User: The target is a DUF3710 domain-containing protein from Streptomycetaceae, possibly just one domain of it, and the starting design is an 80-residue minibinder.

Target: MEVRLEVADNQAVAATFVQDGSQIQLQAFASTVANLWDDVRREIKEGLLRWASREAVEEIGSLGPELIVPRAGDGEALSFVGSDGPGWFLRGVFSGLAVTPGPARDKFENVFRSTIVVRGDRVLPERAPLVLRLPLDAQIRRR

Starting design: KIDFSDEDDFKKFFVQALANGTGSLYSKDYKFVRLRVKGDKAELSFYSKDDTDGKPSEIKEFDNPKELLKFLVENKIRAL

Co-folded model of the target and the binder:
């Protein structure tokens, strides 16, 4: 499994794990509320409809509440997941075969569960980007 | 390079921007332009080619997809 990093100040602030045409993109954010994923999920759903005319469906998946964006014409299917923790929020975006249940999805769900959000004790603005620490067995490719 | 004259290209870019949390755009007059969605609004942040402290030199907000698309086309702001 290949990983692509977005780096700021020598720290990973976003990661995309890629295998066999499927991916998950991970980003983490500071949170001042206990349930930021609920707000973010609603905003994404509304934004897809308003700005891109794409409808999305909310379901409960193995990672909790999930927002599924069905394929539409040339627009690929996507799935959004999120996890709230103490002072942080982790978001995952699946594409390719990983959008639906199956072996590809299971691999990327394990990546999501294994990702560490580096929050610390600093006071941060709502949704400020946070550093990620990735699973130790992932291959890292820097550019 | 995508110049957004086709509305479907704009919509695909916007979906990618939502999926990535931000979208990167090209403008002749700037180092880069960044798109973010904040609730029911879309925000363009313009970053100067000159030395900056990492802050945008200009921010514009839009609450209407047609106005945002018109602005991008008229100002030749394109996807990379």

How does the design sit?

Model: Every structure and effect on binding described here is computed, not measured. The binder's first helix lies against the target's Gly47, Leu48, Trp51 and Ala52, and its Lys12 forms a salt bridge with the target's Asp74. Binder Phe14, Ala42, Pro65 and Leu68 gather around Trp51. Binder residues 18 to 20 hydrogen-bond to Arg91, Gln25 and Gln27 on the target's strands.

User: What does F14P do in the first helix?

Model: Its predicted effect is strongly negative. Phe14 rests on the target's Trp51, whereas proline meets Ala52 instead. The binder shifts and loses the Asp74 salt bridge. Proline lacks a backbone NH, so it probably disturbs the helix as well as removing a broad nonpolar surface.

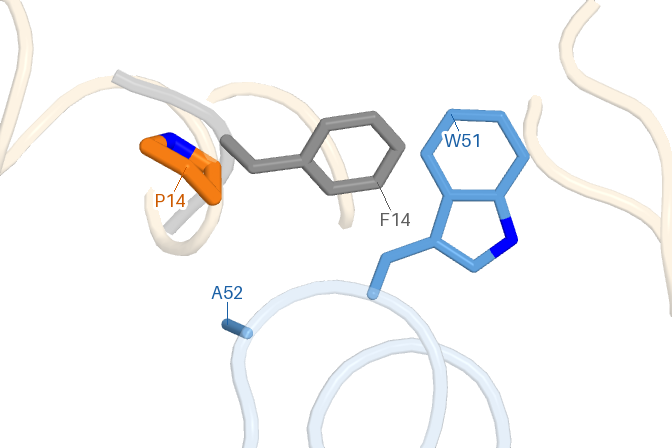
F14P beside Trp51 and Ala52, with the old side chain gray, the new one orange and target residues blue. Here and below, any dashes link polar atoms that lie close in one sampled model; some don't hold up in repeat predictions, and the text doesn't count them.

User: And F10M, a turn earlier?

Model: The predicted effect is positive, and this candidate becomes the template, the design on which further substitutions are made. Phe10 only grazes the target's Trp51, methionine makes no lasting contact, and binder Val15 leaves the target's Leu48. These contacts don't explain the gain.

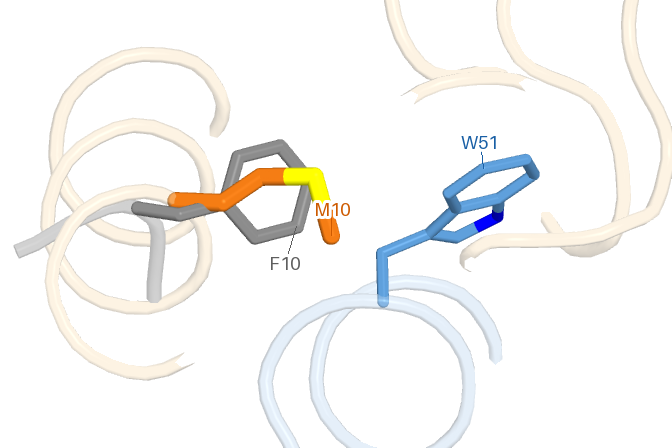
F10M with the target's Trp51.

User: How does L18F fare, further along that helix?

Model: It has a large negative predicted effect. Leu18 fits against the target's Gly47 and Leu48, with its backbone hydrogen-bonded to Arg91. Phenylalanine keeps Gly47 but trades the others for Trp51 as the binder moves. The rigid ring may be too bulky for this spot.

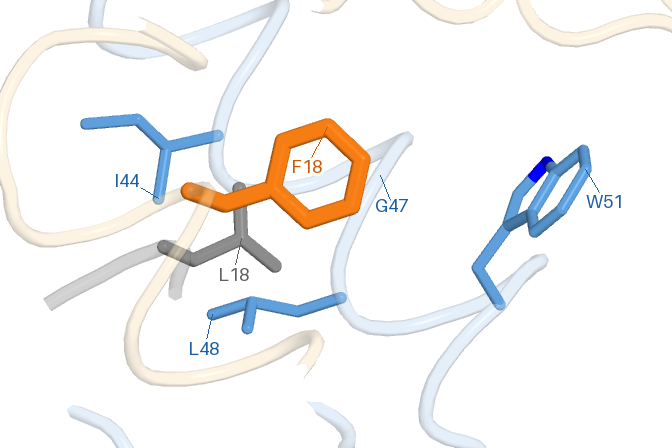
L18F with the target's Ile44, Gly47, Leu48 and Trp51.

User: What about N64D, in a loop?

Model: The predicted effect is neutral, so the template stays. Both asparagine and aspartate merely brush the target's Arg50 and Trp51, and the new negative charge forms no salt bridge with the arginine.

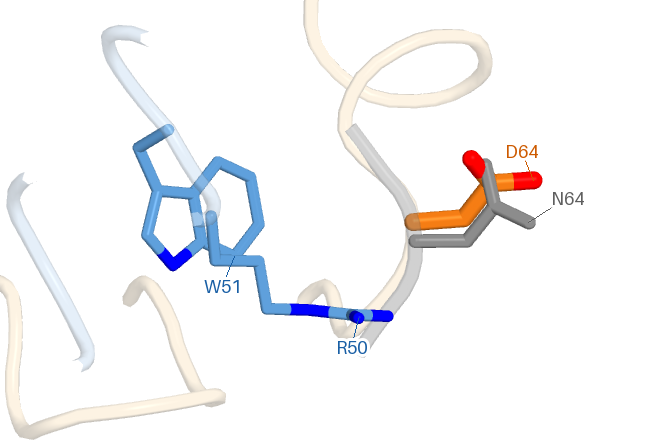
N64D near the target's Arg50 and Trp51.

User: What happens with K12N in the first helix?

Model: Here the predicted effect is negative. Lys12 pairs with the target's Asp74, while the shorter, uncharged asparagine finds no stable partner. Losing that salt bridge is the likely cost.

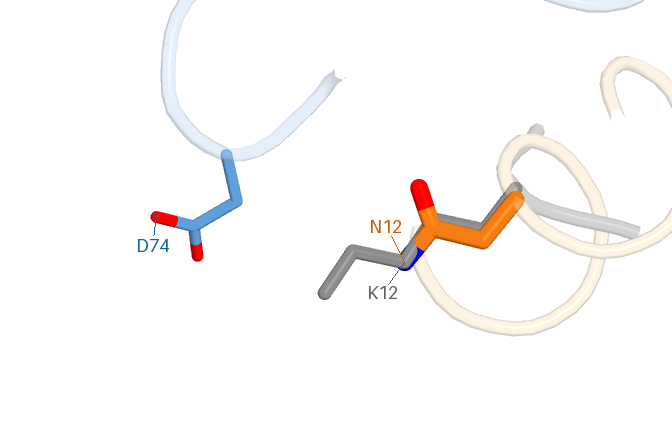
K12N with the target's Asp74.

User: And A19T, at the end of that helix?

Model: This candidate's predicted effect is negative. Threonine keeps alanine's backbone hydrogen bond to the target's Arg91 and adds contact with Val93. The extra contact doesn't account for the decline, though a side chain that branches next to the backbone may suit the helix less well.

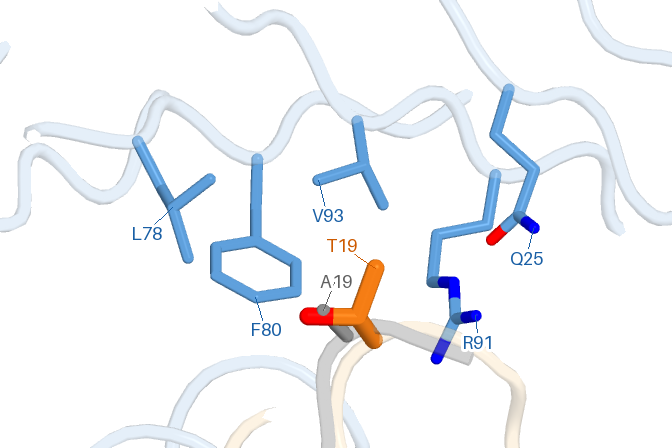
A19T with the target's Gln25, Leu78, Phe80, Arg91 and Val93.

User: What does A42K do in the third strand?

Model: The predicted effect is strongly negative. Ala42 sits against the target's Trp51, but with lysine the complex has no reliable predicted arrangement, so new contacts can't be read. A long, charged side chain plausibly fits badly in this nonpolar cluster.

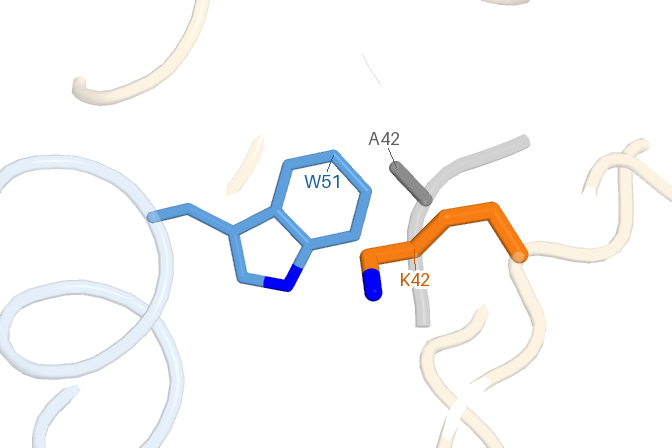
A42K with the target's Trp51.

User: How about F14M?

Model: It has a positive predicted effect and joins F10M in the template. Like phenylalanine, methionine lies against the target's Trp51. Binder Val15 regains the target's Leu48, while binder Gly39 loses a backbone hydrogen bond to Trp51. A flexible nonpolar chain may mould to the tryptophan better than a rigid ring.

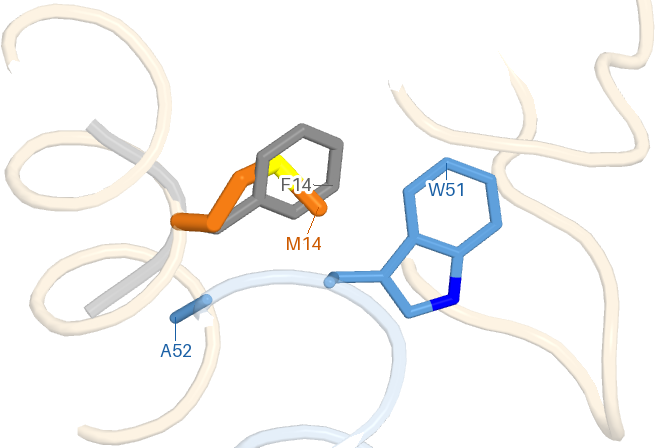
F14M with the target's Trp51 and Ala52.

User: And D63Q, in the loop before the second helix?

Model: The predicted effect is essentially nil, and the substitution isn't kept. Both residues hydrogen-bond to the target's Arg50 through their backbone, which probably explains why the side chain matters little.

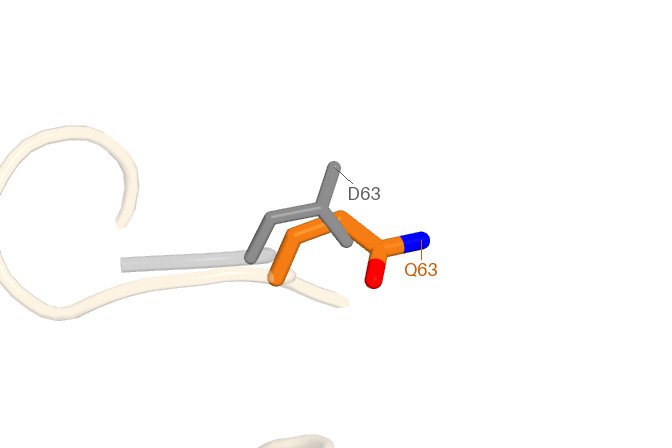
D63Q, with no target residue close enough to be drawn.

User: What comes of K11M in the first helix?

Model: A large negative effect is predicted. In the template, Lys11 lies against the target's Ala52 and Ser53, but methionine retains only Ala52. It has a similar shape without the charged tip, which suggests that the tip matters beside this polar target loop.

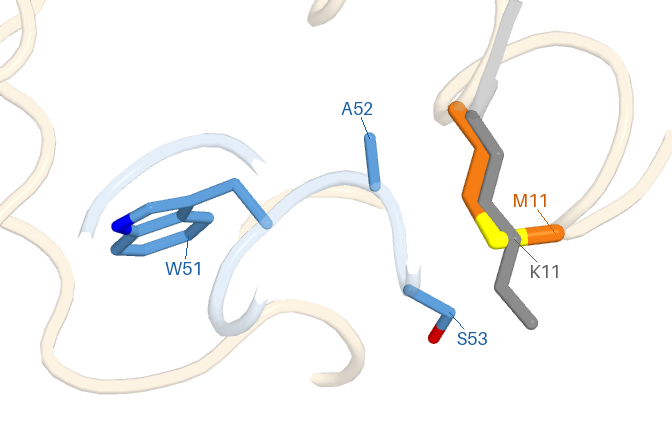
K11M with the target's Trp51, Ala52 and Ser53.

User: What about V37Y in the second strand?

Model: Its predicted effect is strongly negative. Val37 touches the target's Trp51. Tyrosine touches Gly47 too, but the binder settles differently, bringing its Arg36 into a salt bridge with the target's Glu43 and close to the like-charged Arg127. The large ring probably doesn't fit the original arrangement.

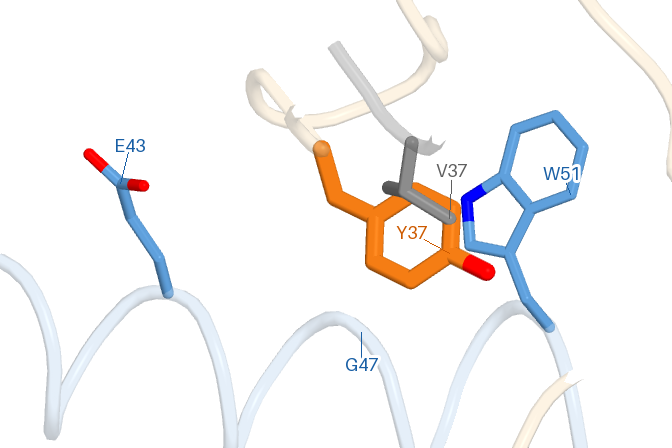
V37Y with the target's Glu43, Gly47 and Trp51.

User: How does M14K turn out?

Model: The predicted effect is negative, by a wide margin. Where methionine covers the target's Trp51, lysine hydrogen-bonds to that residue's backbone and leans on Ala52. The binder moves, losing its Lys11 contacts and the Asp74 salt bridge. Flexibility alone seems insufficient here when the side chain carries a charge.

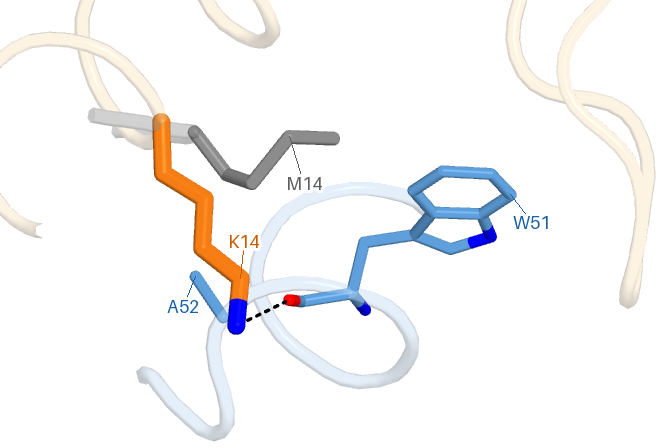
M14K with the target's Trp51 and Ala52.

User: And K11L?

Model: This has a strongly negative predicted effect. Leucine keeps the target's Ala52 but loses Ser53. The binder repositions, giving up the Asp74 salt bridge and backbone hydrogen bonds to Arg50, while its Asp8 approaches the like-charged Asp74. As with methionine, a nonpolar side chain appears unable to stand in for lysine.

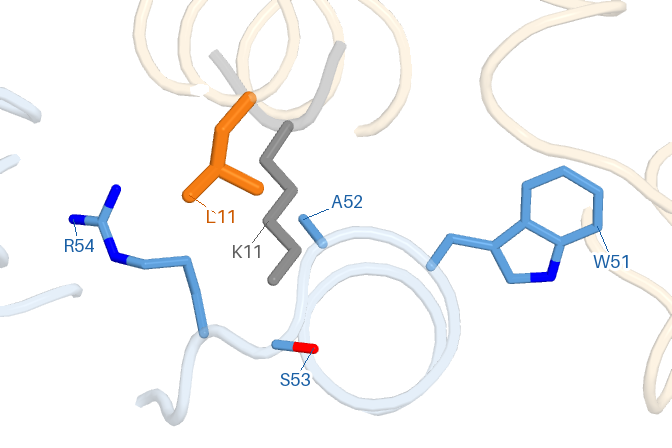
K11L with the target's Trp51, Ala52, Ser53 and Arg54.

User: What does K11V do?

Model: Again, the predicted effect is large and negative. Valine meets the target's Arg54 in place of Ala52 and Ser53, and the displaced binder loses the same links to Asp74 and Arg50. Every replacement tried here drops Ser53, consistent with a need for lysine's reach and polar end.

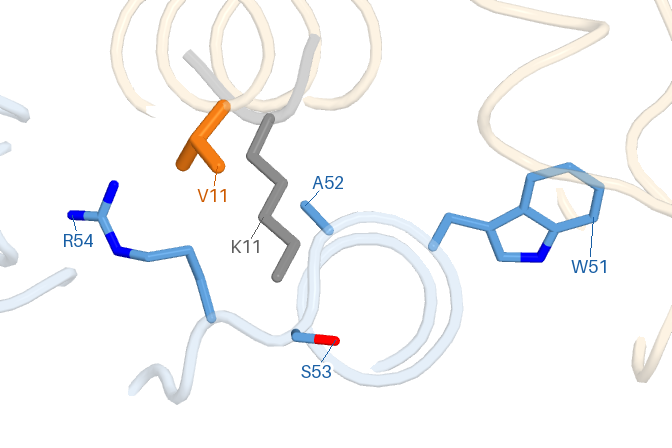
K11V with the target's Trp51, Ala52, Ser53 and Arg54.

User: How about M14Y?

Model: The predicted effect is sharply negative. Methionine's close contact with the target's Trp51 gives way to glancing contact with Trp51 and Ala52, and the binder shifts out of the Asp74 salt bridge. Since phenylalanine is accommodated here, tyrosine's hydroxyl may be the problem, adding length and polarity to a snug site.

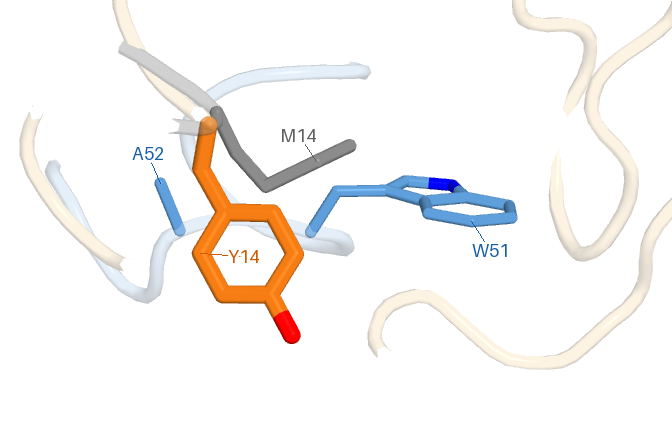
M14Y with the target's Trp51 and Ala52.

User: And A42V?

Model: The predicted effect is positive, making this candidate the template. Valine keeps alanine's contact with the target's Trp51. Binder Leu18 and Gly39 regain backbone hydrogen bonds to Arg91 and Trp51, respectively, although binder Val15 leaves Leu48 and binder Asp40 nears the like-charged Glu46. Valine suits strands and may fill the space better, without lysine's length or charge.

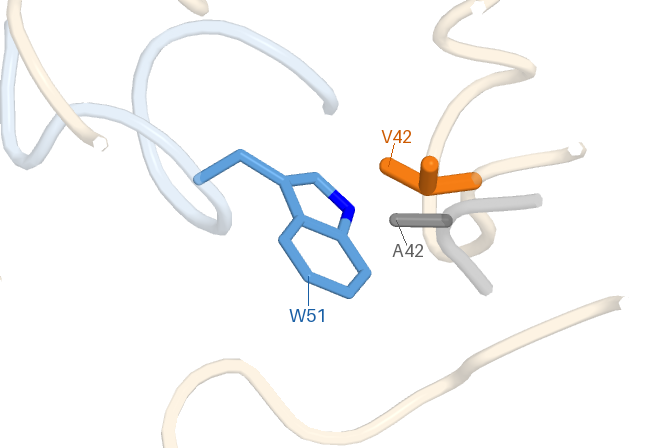
A42V with the target's Trp51.

User: What happens with L68V in the second helix?

Model: A strongly negative effect is predicted. Leu68 reaches the target's Trp51, but the shorter valine has no consistent target contact. The binder shifts, parting its Lys11 from Ser53 and its Leu18 from Arg91. Leucine's length seems necessary to complete the cluster around the tryptophan.

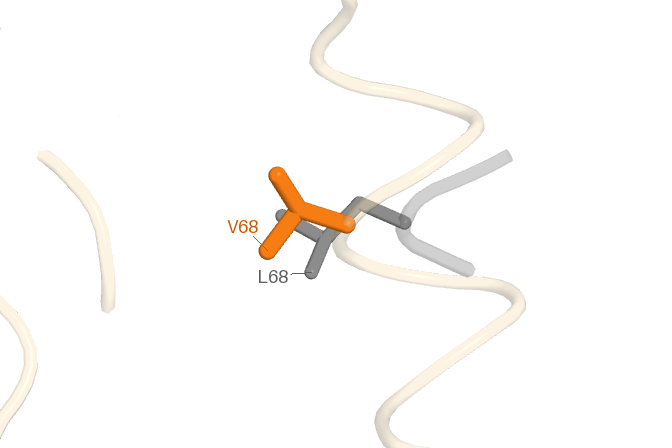
L68V, with the old binder laid onto the new pose and no target residue close enough to be drawn.

User: What about D40I, in the loop between the second and third strands?

Model: Its predicted effect is neutral, leaving the template unchanged. Asp40 sits against the target's Glu46, which shares its negative charge. Isoleucine drops that contact and makes a backbone hydrogen bond to Trp51. The apparent charge repulsion may therefore cost little.

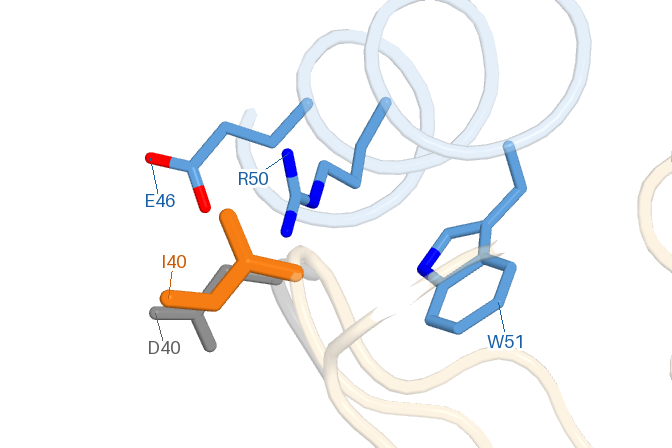
D40I with the target's Glu46, Arg50 and Trp51.

User: Which design is best overall?

Model: The template carrying F10M+F14M+A42V. Together, these substitutions have a large positive predicted effect relative to the start, and the interface is modelled with confidence.

Final design: KIDFSDEDDMKKFMVQALANGTGSLYSKDYKFVRLRVKGDKVELSFYSKDDTDGKPSEIKEFDNPKELLKFLVENKIRAL

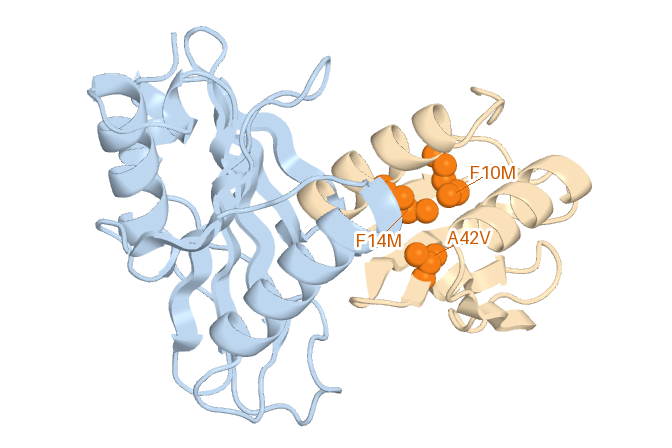
The final complex, with the target pale blue, the binder pale orange and side chains that differ from the start as orange spheres.

User: So what does this target want from a binder?

Model: The predictions favor a close-fitting nonpolar cluster around the target's Trp51, made from binder Met14, Val37, Val42, Pro65 and Leu68. Methionine does best among the residues tried at 14, valine improves on alanine at 42, and 68 appears to need leucine's reach. Methionine is also preferred to phenylalanine at 10, for reasons the contacts leave open.

Along the first helix, they favor Lys11 beside the target's Ala52 and Ser53, with a hydrogen bond to the serine in the final design, and Lys12 paired with Asp74. Binder Leu18 suits the target's Ile44, Gly47 and Leu48, and together with a small Ala19 it offers backbone hydrogen bonds to Arg91. Binder positions 40, 63 and 64 tolerate the substitutions tried.

The predictions disfavor lysine at binder positions 14 and 42, proline or tyrosine at 14, aromatic rings at 18 and 37, threonine at 19, a shorter side chain at 68, and uncharged replacements at 11 and 12.